# Side-chain swaps in a minibinder against a bacterial NUDIX protein

The target was a bacterial NUDIX domain-containing protein.

Target sequence: MPRVSAGLLMYRIHDGKLQVLLAHPGGPYFKNKDELAWTIPKGEIEPGEDLLEAAKREFKEETGVTPTGPFIALTPIKQKGGKIVHAWAFEGDCDPSAIVSNTFTMEWPPKSGRQMEFPEMDRADFFGVPAALRKIKAGQEALIEELEKIATGEPSRGD

Starting binder sequence: GLSKDERAERAVARVKRLAAEIGTPEARLALRFARKQLDRLDDDLDRLEFARIALRWFERKFGLPPQ

Predicted starting complex, target first:
């Protein structure tokens, strides 16, 4: 069966420009990764869980921010390995330097026997659309592009 | 020989079986976290290394013998 994830794309209009909140994965494997490494907050659904409720839960777990509506459903995307990602956009604001993410513990360095704690998301930021498209994990770009059409109108205005 | 990706997936499958055997919410959450991290990693060597770390953590946390 295909794996199903749900997530939220928080956006704001700042000085007339669309900005989206992305989060950067924590832990030693992502320490030196930036472009194509950022993601919307998302995770796999639990059995019987409503997709939007899962998206809200994951957003809160990974950022500490409680999402509020209204929520705009985006077209689901496929990611590597056949995973389906369902996403909603919502307008909101936060101080991205003040997010609070759940943590995890893993052995690091490998085979050292040392257990170290890392945040699931180690930082977040708002990006304008061109920067967001450079930062976001491959396969998620369509979410930003769809939101741009919805939130700012068709790009035919050239703004 | 199995590829690094195939070996990583086998380690994750073992974690999944252990989580189902244990059956607690804690074990299910640990499995969810491990799969989330593997989905974020693109490099096959990193994926295999992480999968082995996750398996050792799972076995230690729940008192099971190592693989």
């Amino acid at each position: 069966m295909p794996r199903v994830s749900a997530g939220l794309l928080m956006y704001r209009i700042h000085d007339g420009k669309l900005q989206v909140l992305l989060a950067h994965p924590g832990g030693p494997y992502f320490k030196n990764k930036d472009e194509l490494a950022w993601t919307i907050p998302k995770g796999e659904i639990e059995p019987g869980e409503d997709l939007l409720e899962a998206a809200k839960r994951e957003f809160k777990e990974e950022t500490g921010v409680t999402p509020t509506g209204p929520f705009i459903a985006l077209t689901p995307i496929k990611q590597k390995g056949g995973k389906i990602v369902h996403a909603w956009a919502f307008e909101g604001d936060c101080d991205p330097s003040a997010i609070v993410s759940n943590t995890f513990t893993m052995e690091w360095p490998p085979k050292s026997g040392r257990q170290m704690e890392f945040p699931e998301m180690d930082r977040a930021d708002f990006f304008g659309v061109p920067a967001a498209l450079r930062k976001i994990k491959a396969g998620q770009e369509a979410l930003i592009e769809e939101l741009e059409k919805i939130a700012t109108g068709e790009p035919s205005r050239g703004d | 020989g199995l590829s690094k990706d195939e070996r990583a997936e086998r380690a994750v499958a073992r974690v999944k079986r252990l989580a189902a055997e244990i059956g607690t919410p804690e074990a299910r959450l640990a499995l969810r976290f491990a799969r989330k991290q593997l989905d974020r990693l693109d490099d096959d060597l990193d994926r295999l290394e992480f999968a082995r770390i996750a398996l050792r953590w799972f076995e230690r946390k729940f008192g099971l013998p190592p693989q």

All structures and outcomes below were predicted computationally, and none was tested in the lab.

## Step 1: R60V

Swapping R60 for valine in the binder's third helix left predicted affinity about the same. The arginine had only grazed target Q115, and valine made no lasting contact, so there was apparently little to lose. The starting design remained the template, the best design so far and the base for the next swap.

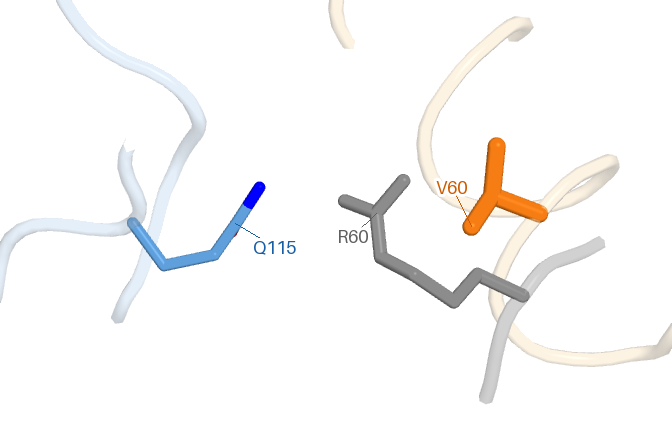
R60V near target Q115, with the old side chain in gray, the new one in orange and the target in blue. These views use one predicted model apiece and draw its polar contacts as dashes; the text counts only contacts that most of the models share.

## Step 2: D46F

D46F, also in helix 3, came out level with the template and was not kept. Aspartate had rested against target Y29 and formed a salt bridge with target K33, while phenylalanine retained only the Y29 contact. Either the bridge was worth little or the ring made up for it.

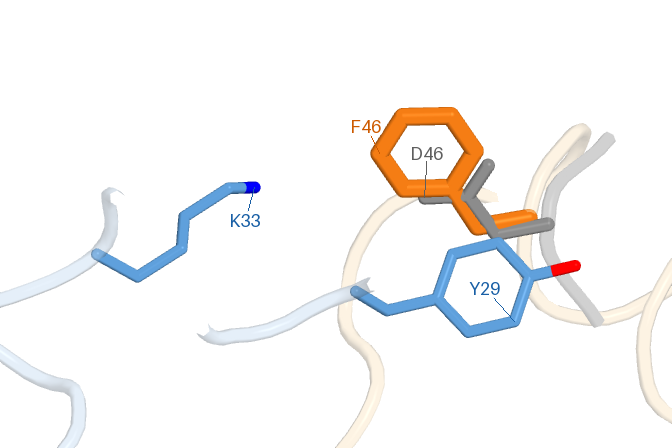
D46F with target Y29 and K33.

## Step 3: R40L

In helix 2, R40L made no real difference in silico, and the template stayed. Leucine gave up the salt bridge to target E62, kept touching target P25 and F30, and added contact with T39 and a backbone hydrogen bond to K137. New polar contacts from binder D44, W57 and R60 may have helped offset the loss.

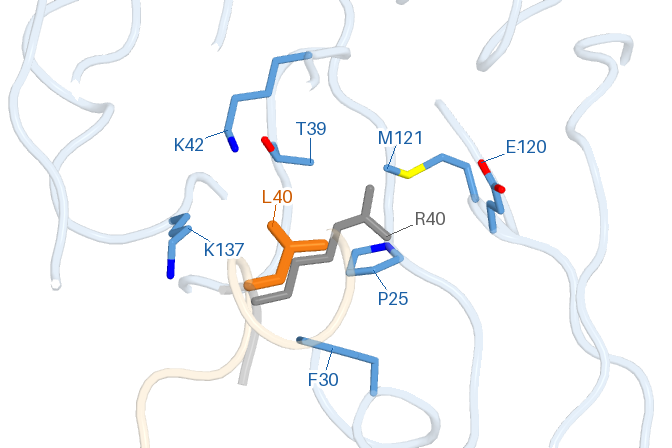
R40L among target residues including P25, F30, T39 and K137.

## Step 4: L31Y

With L31Y in helix 2, predicted affinity was higher. Leucine had made no steady contact, whereas tyrosine lay against target E44 and hydrogen-bonded to it. Its longer reach and hydroxyl group suit a carboxylate, which seemingly outweighed binder R35 losing its salt bridge to the same glutamate. This variant became the template.

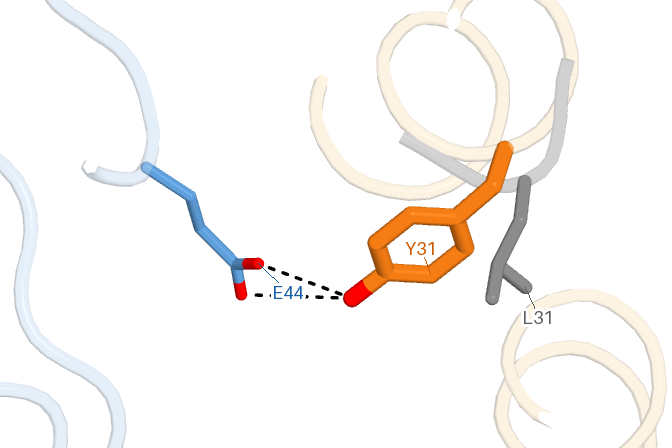
L31Y beside target E44.

## Step 5: I53W

The helix 3 swap I53W underperformed in silico and was dropped. Isoleucine had touched target M106 and P110, but tryptophan reached only M106. Binder E49 also lost touch with target P110, and binder F50 with M106, suggesting that the bulky ring disturbed its neighbors' fit.

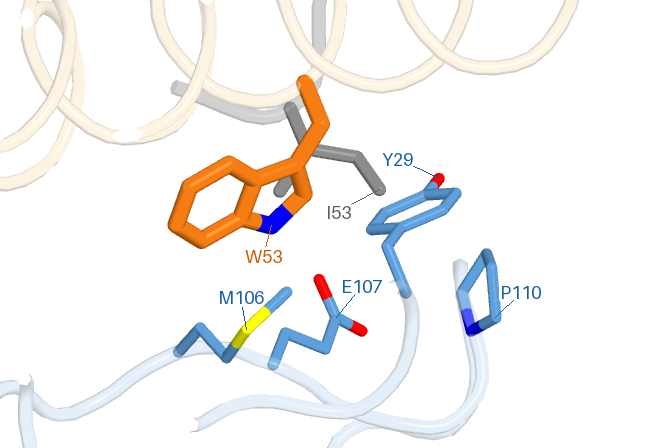
I53W with target Y29, M106, E107 and P110.

## Step 6: F50H

One helical turn away, F50H was expected to reduce affinity. Phenylalanine had spanned target Y29 and M106, while histidine met only Y29. A smaller, more polar ring probably covered this hydrophobic patch less well, and F50 stayed.

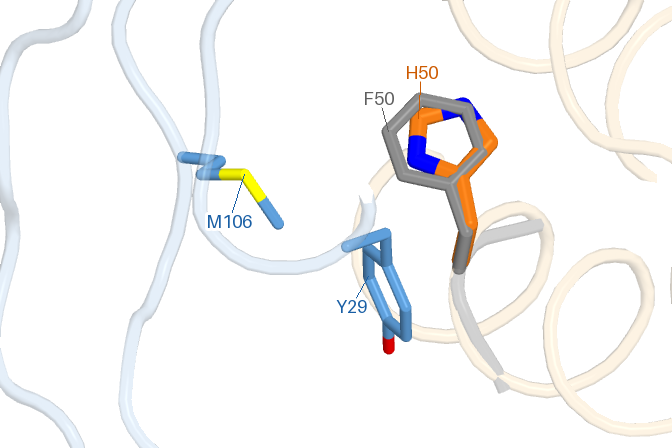
F50H with target Y29 and M106.

## Step 7: L41M

L41M, in the loop between helices 2 and 3, tied with the template in the prediction. Methionine nestled against target Y29 and F30 as leucine had, a reasonable result for a similarly sized hydrophobic residue facing aromatic rings. Leucine was retained.

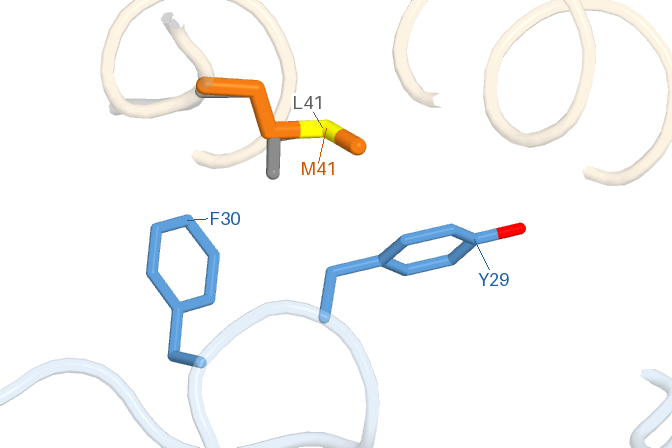
L41M with target Y29 and F30.

## Step 8: L41V

At the same position, L41V came out behind in the prediction and was set aside. Valine still touched target Y29 and F30, so the contacts alone did not explain the drop. Being shorter than leucine or methionine, it may have filled the space less snugly.

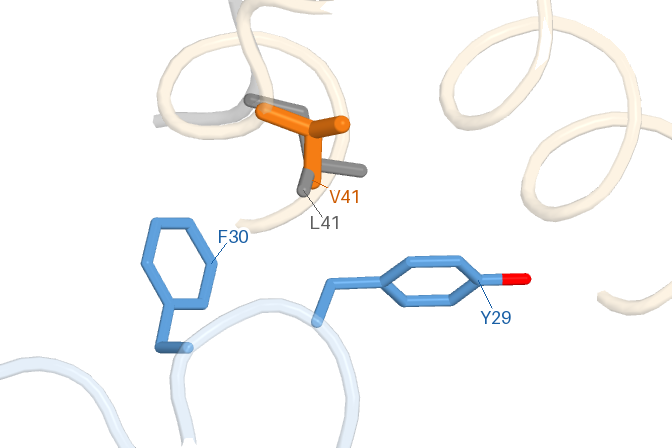
L41V with target Y29 and F30.

## Step 9: R35K

R35K in helix 2 gave what was expected to be a weaker binder, so arginine stayed. Both side chains lay against target R3, positive charge near positive charge. The variant even gained contacts elsewhere, including a salt bridge from binder E9 to target R3, leaving the decline without a clear explanation.

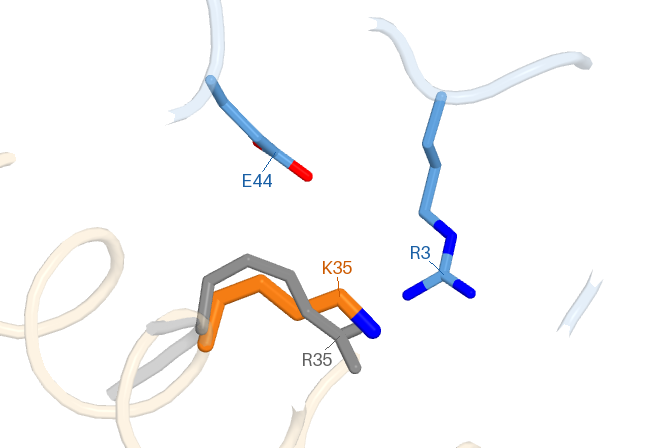
R35K with target R3 and E44.

## Step 10: W57D

W57D in helix 3 outperformed the template in silico and replaced it. Tryptophan had merely brushed target T105 and Q115. Aspartate settled against target M106 and E107, hydrogen-bonding to the E107 backbone and to Q115. A short hydrogen-bond acceptor can suit exposed strand backbone, and here that appeared to outweigh the nearby negative charge of E107.

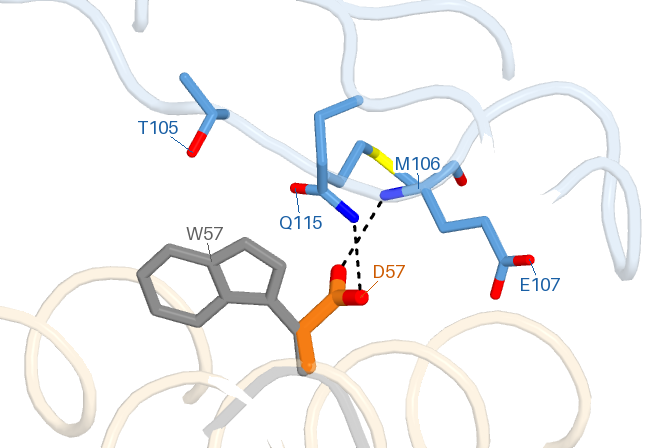
W57D with target T105, M106, E107 and Q115.

## Step 11: R32K

Predicted affinity held steady with R32K in helix 2, which was not adopted. Arginine had formed salt bridges with target E46, E58 and E61. Lysine lost the one to E46 and, like arginine, sat near target R57. A positive charge facing E58 and E61 seemed sufficient.

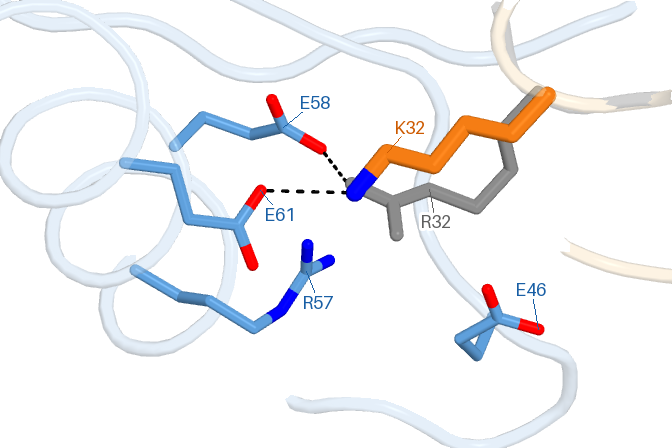
R32K with target E46, R57, E58 and E61.

## Step 12: R14E

Reversing a charge in helix 1 with R14E had little effect on the prediction, and the template was unchanged. Neither residue made steady contact with the target, which likely explains the tolerance.

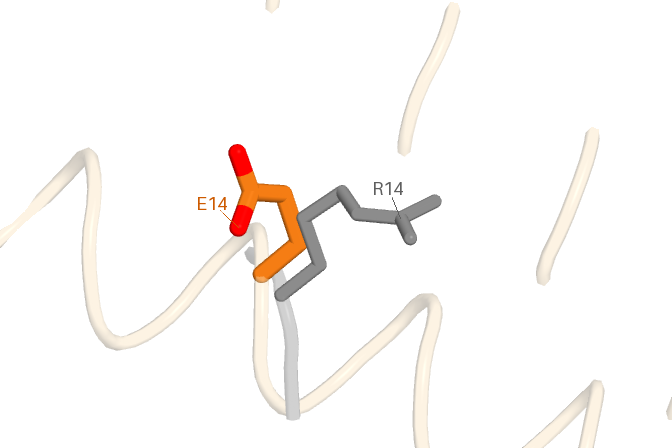
R14E, with no target residue close enough to be drawn.

## Step 13: E49W

Predicted affinity was lower after E49W in helix 3, and the swap was discarded. Glutamate had hydrogen-bonded to target Y29 and touched both Y29 and P110, but tryptophan only skimmed Y29. Binder I53 also came away from target M106 and E107. New hydrogen bonds from binder K61 to target T105 apparently could not compensate.

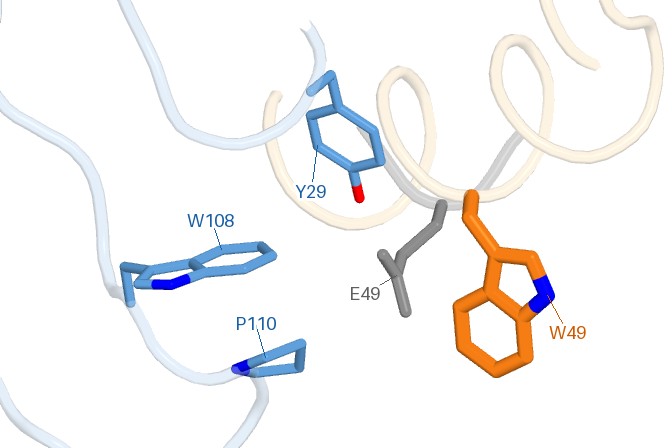
E49W with target Y29, W108 and P110.

## Step 14: F33Q

F33Q in helix 2 was expected to enhance affinity and joined the template. Glutamine preserved phenylalanine's contacts with target F104 and E120 while adding hydrogen bonds to E120 and the T103 backbone. Its amide probably satisfied polar groups that a plain ring could only cover. Elsewhere, binder K16 gained a salt bridge to target E44, though binder E49 no longer leaned on target Y29.

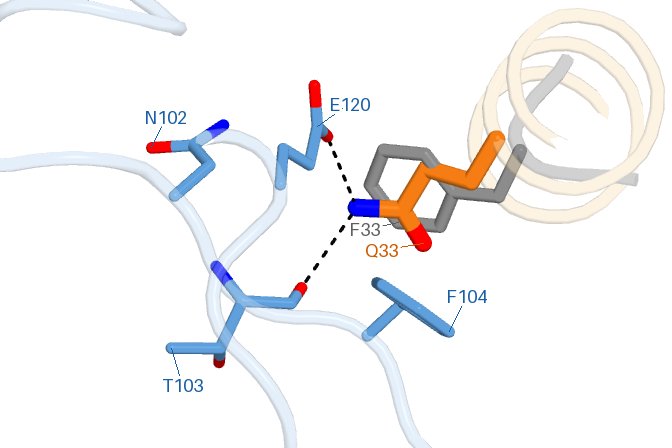
F33Q with target N102, T103, F104 and E120.

## Step 15: Y31Q

Y31Q came out far behind in the prediction, so tyrosine stayed. Glutamine made no steady contact, forfeiting the hydrogen bond and packing with target E44. The salt bridges from binder K16 to target E44 and binder R28 to target E46 went too. Hydrogen-bonding ability alone seemed insufficient without tyrosine's reach and rigid ring.

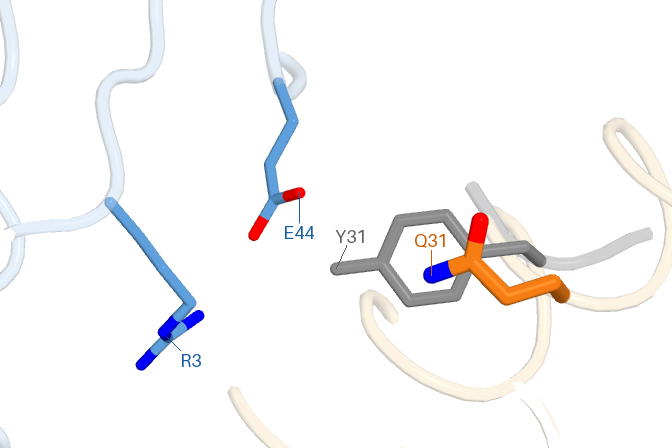
Y31Q with target R3 and E44.

## Step 16: I53F

With I53F, predicted affinity was much lower, and the swap was rejected. Phenylalanine kept target M106 and E107 as neighbors but traded P110 for T105 and Q115. Farther off, binder R40 and D42 lost their links to target K137, and binder Q37 its hydrogen bond to target G26. As with tryptophan, a large ring may have shifted how the binder sat.

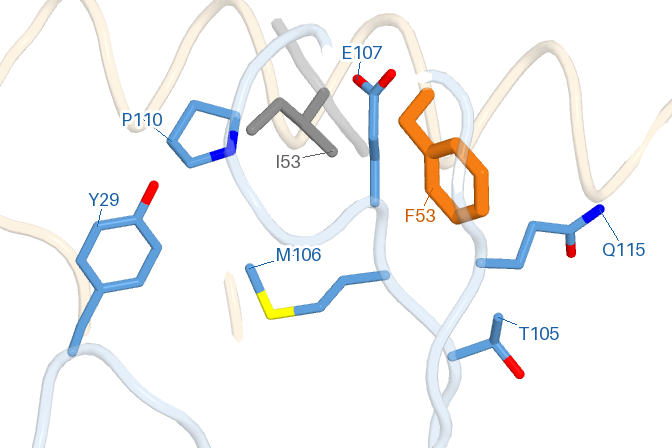
I53F with target residues including T105, M106, E107, P110 and Q115.

## Step 17: D5N

D5N in helix 1 performed much like the template in silico and was not carried forward. Neither side chain engaged the target steadily. Small gains elsewhere, such as a salt bridge from binder D42 to target K80, brought no evident benefit.

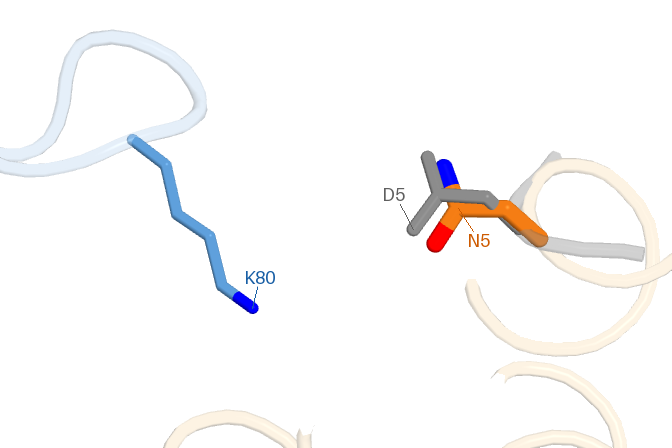
D5N with target K80.

## Step 18: L41I

The loop swap L41I left predicted affinity essentially unchanged, and leucine stayed. Isoleucine made the same contacts with target Y29 and F30. Because it branches near the backbone just as valine does, valine's poorer result more likely reflected size than branching.

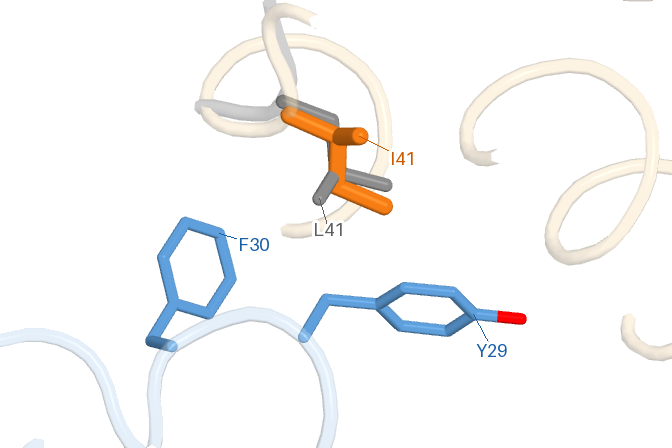
L41I with target Y29 and F30.

## Step 19: E49M

The E49M variant was expected to be a far weaker binder and was dropped. Methionine hardly reached target Y29, losing glutamate's hydrogen bond to it and the contact with target P110. Binder Q37 also lost its bond to target G26. Together with E49W, this suggested that the position needed a good acceptor for the tyrosine hydroxyl.

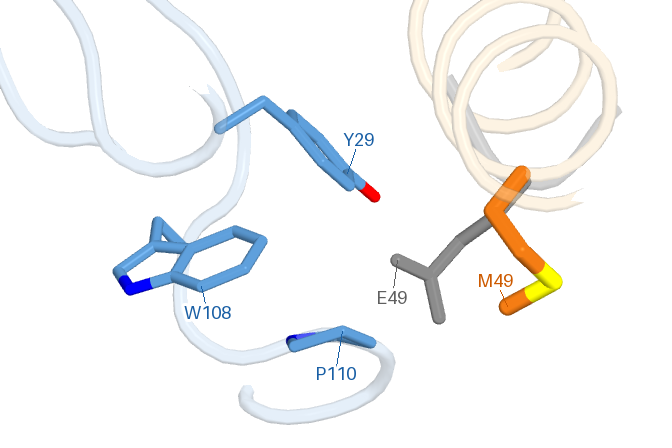
E49M with target Y29, W108 and P110.

## The final design

The best design in the series combined L31Y, F33Q and W57D, and it came out far ahead of the start in the prediction, with a confidently modelled interface.

Final binder sequence: GLSKDERAERAVARVKRLAAEIGTPEARLAYRQARKQLDRLDDDLDRLEFARIALRDFERKFGLPPQ

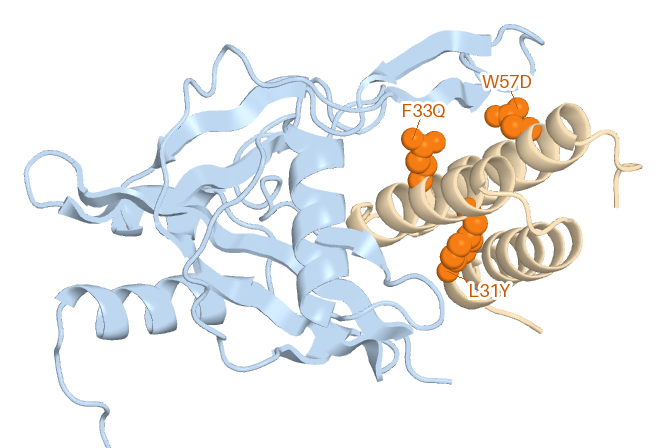
The final complex, with the target in pale blue, the binder in pale orange and the side chains that differ from the start as orange spheres.

## What this target wants from a binder

Along helix 2, the predictions favored polar side chains matched to the target's glutamates: tyrosine at binder position 31 for target E44, and glutamine at 33 for target E120 and the T103 backbone. Binder R28, R32, K36 and R40 supplied salt bridges to this acidic surface, although lysine served equally at 32 and leucine at 40. At 35, arginine was preferred to lysine for unclear reasons.

In the loop and helix 3, they favored well-sized hydrophobic residues against target Y29, F30, M106 and P110: leucine, isoleucine or methionine at binder position 41, phenylalanine at 50 and isoleucine at 53. Flanking that patch, the preference was for hydrogen-bond acceptors, with glutamate at 49 for target Y29 and aspartate at 57 for the target's E107 backbone and Q115.

The predictions argued against large aromatics at 53, valine at 41, histidine at 50, glutamine at 31 and hydrophobic replacements at 49. Swaps at 5, 14 and 60, which had little or no target contact when tried, made no appreciable difference.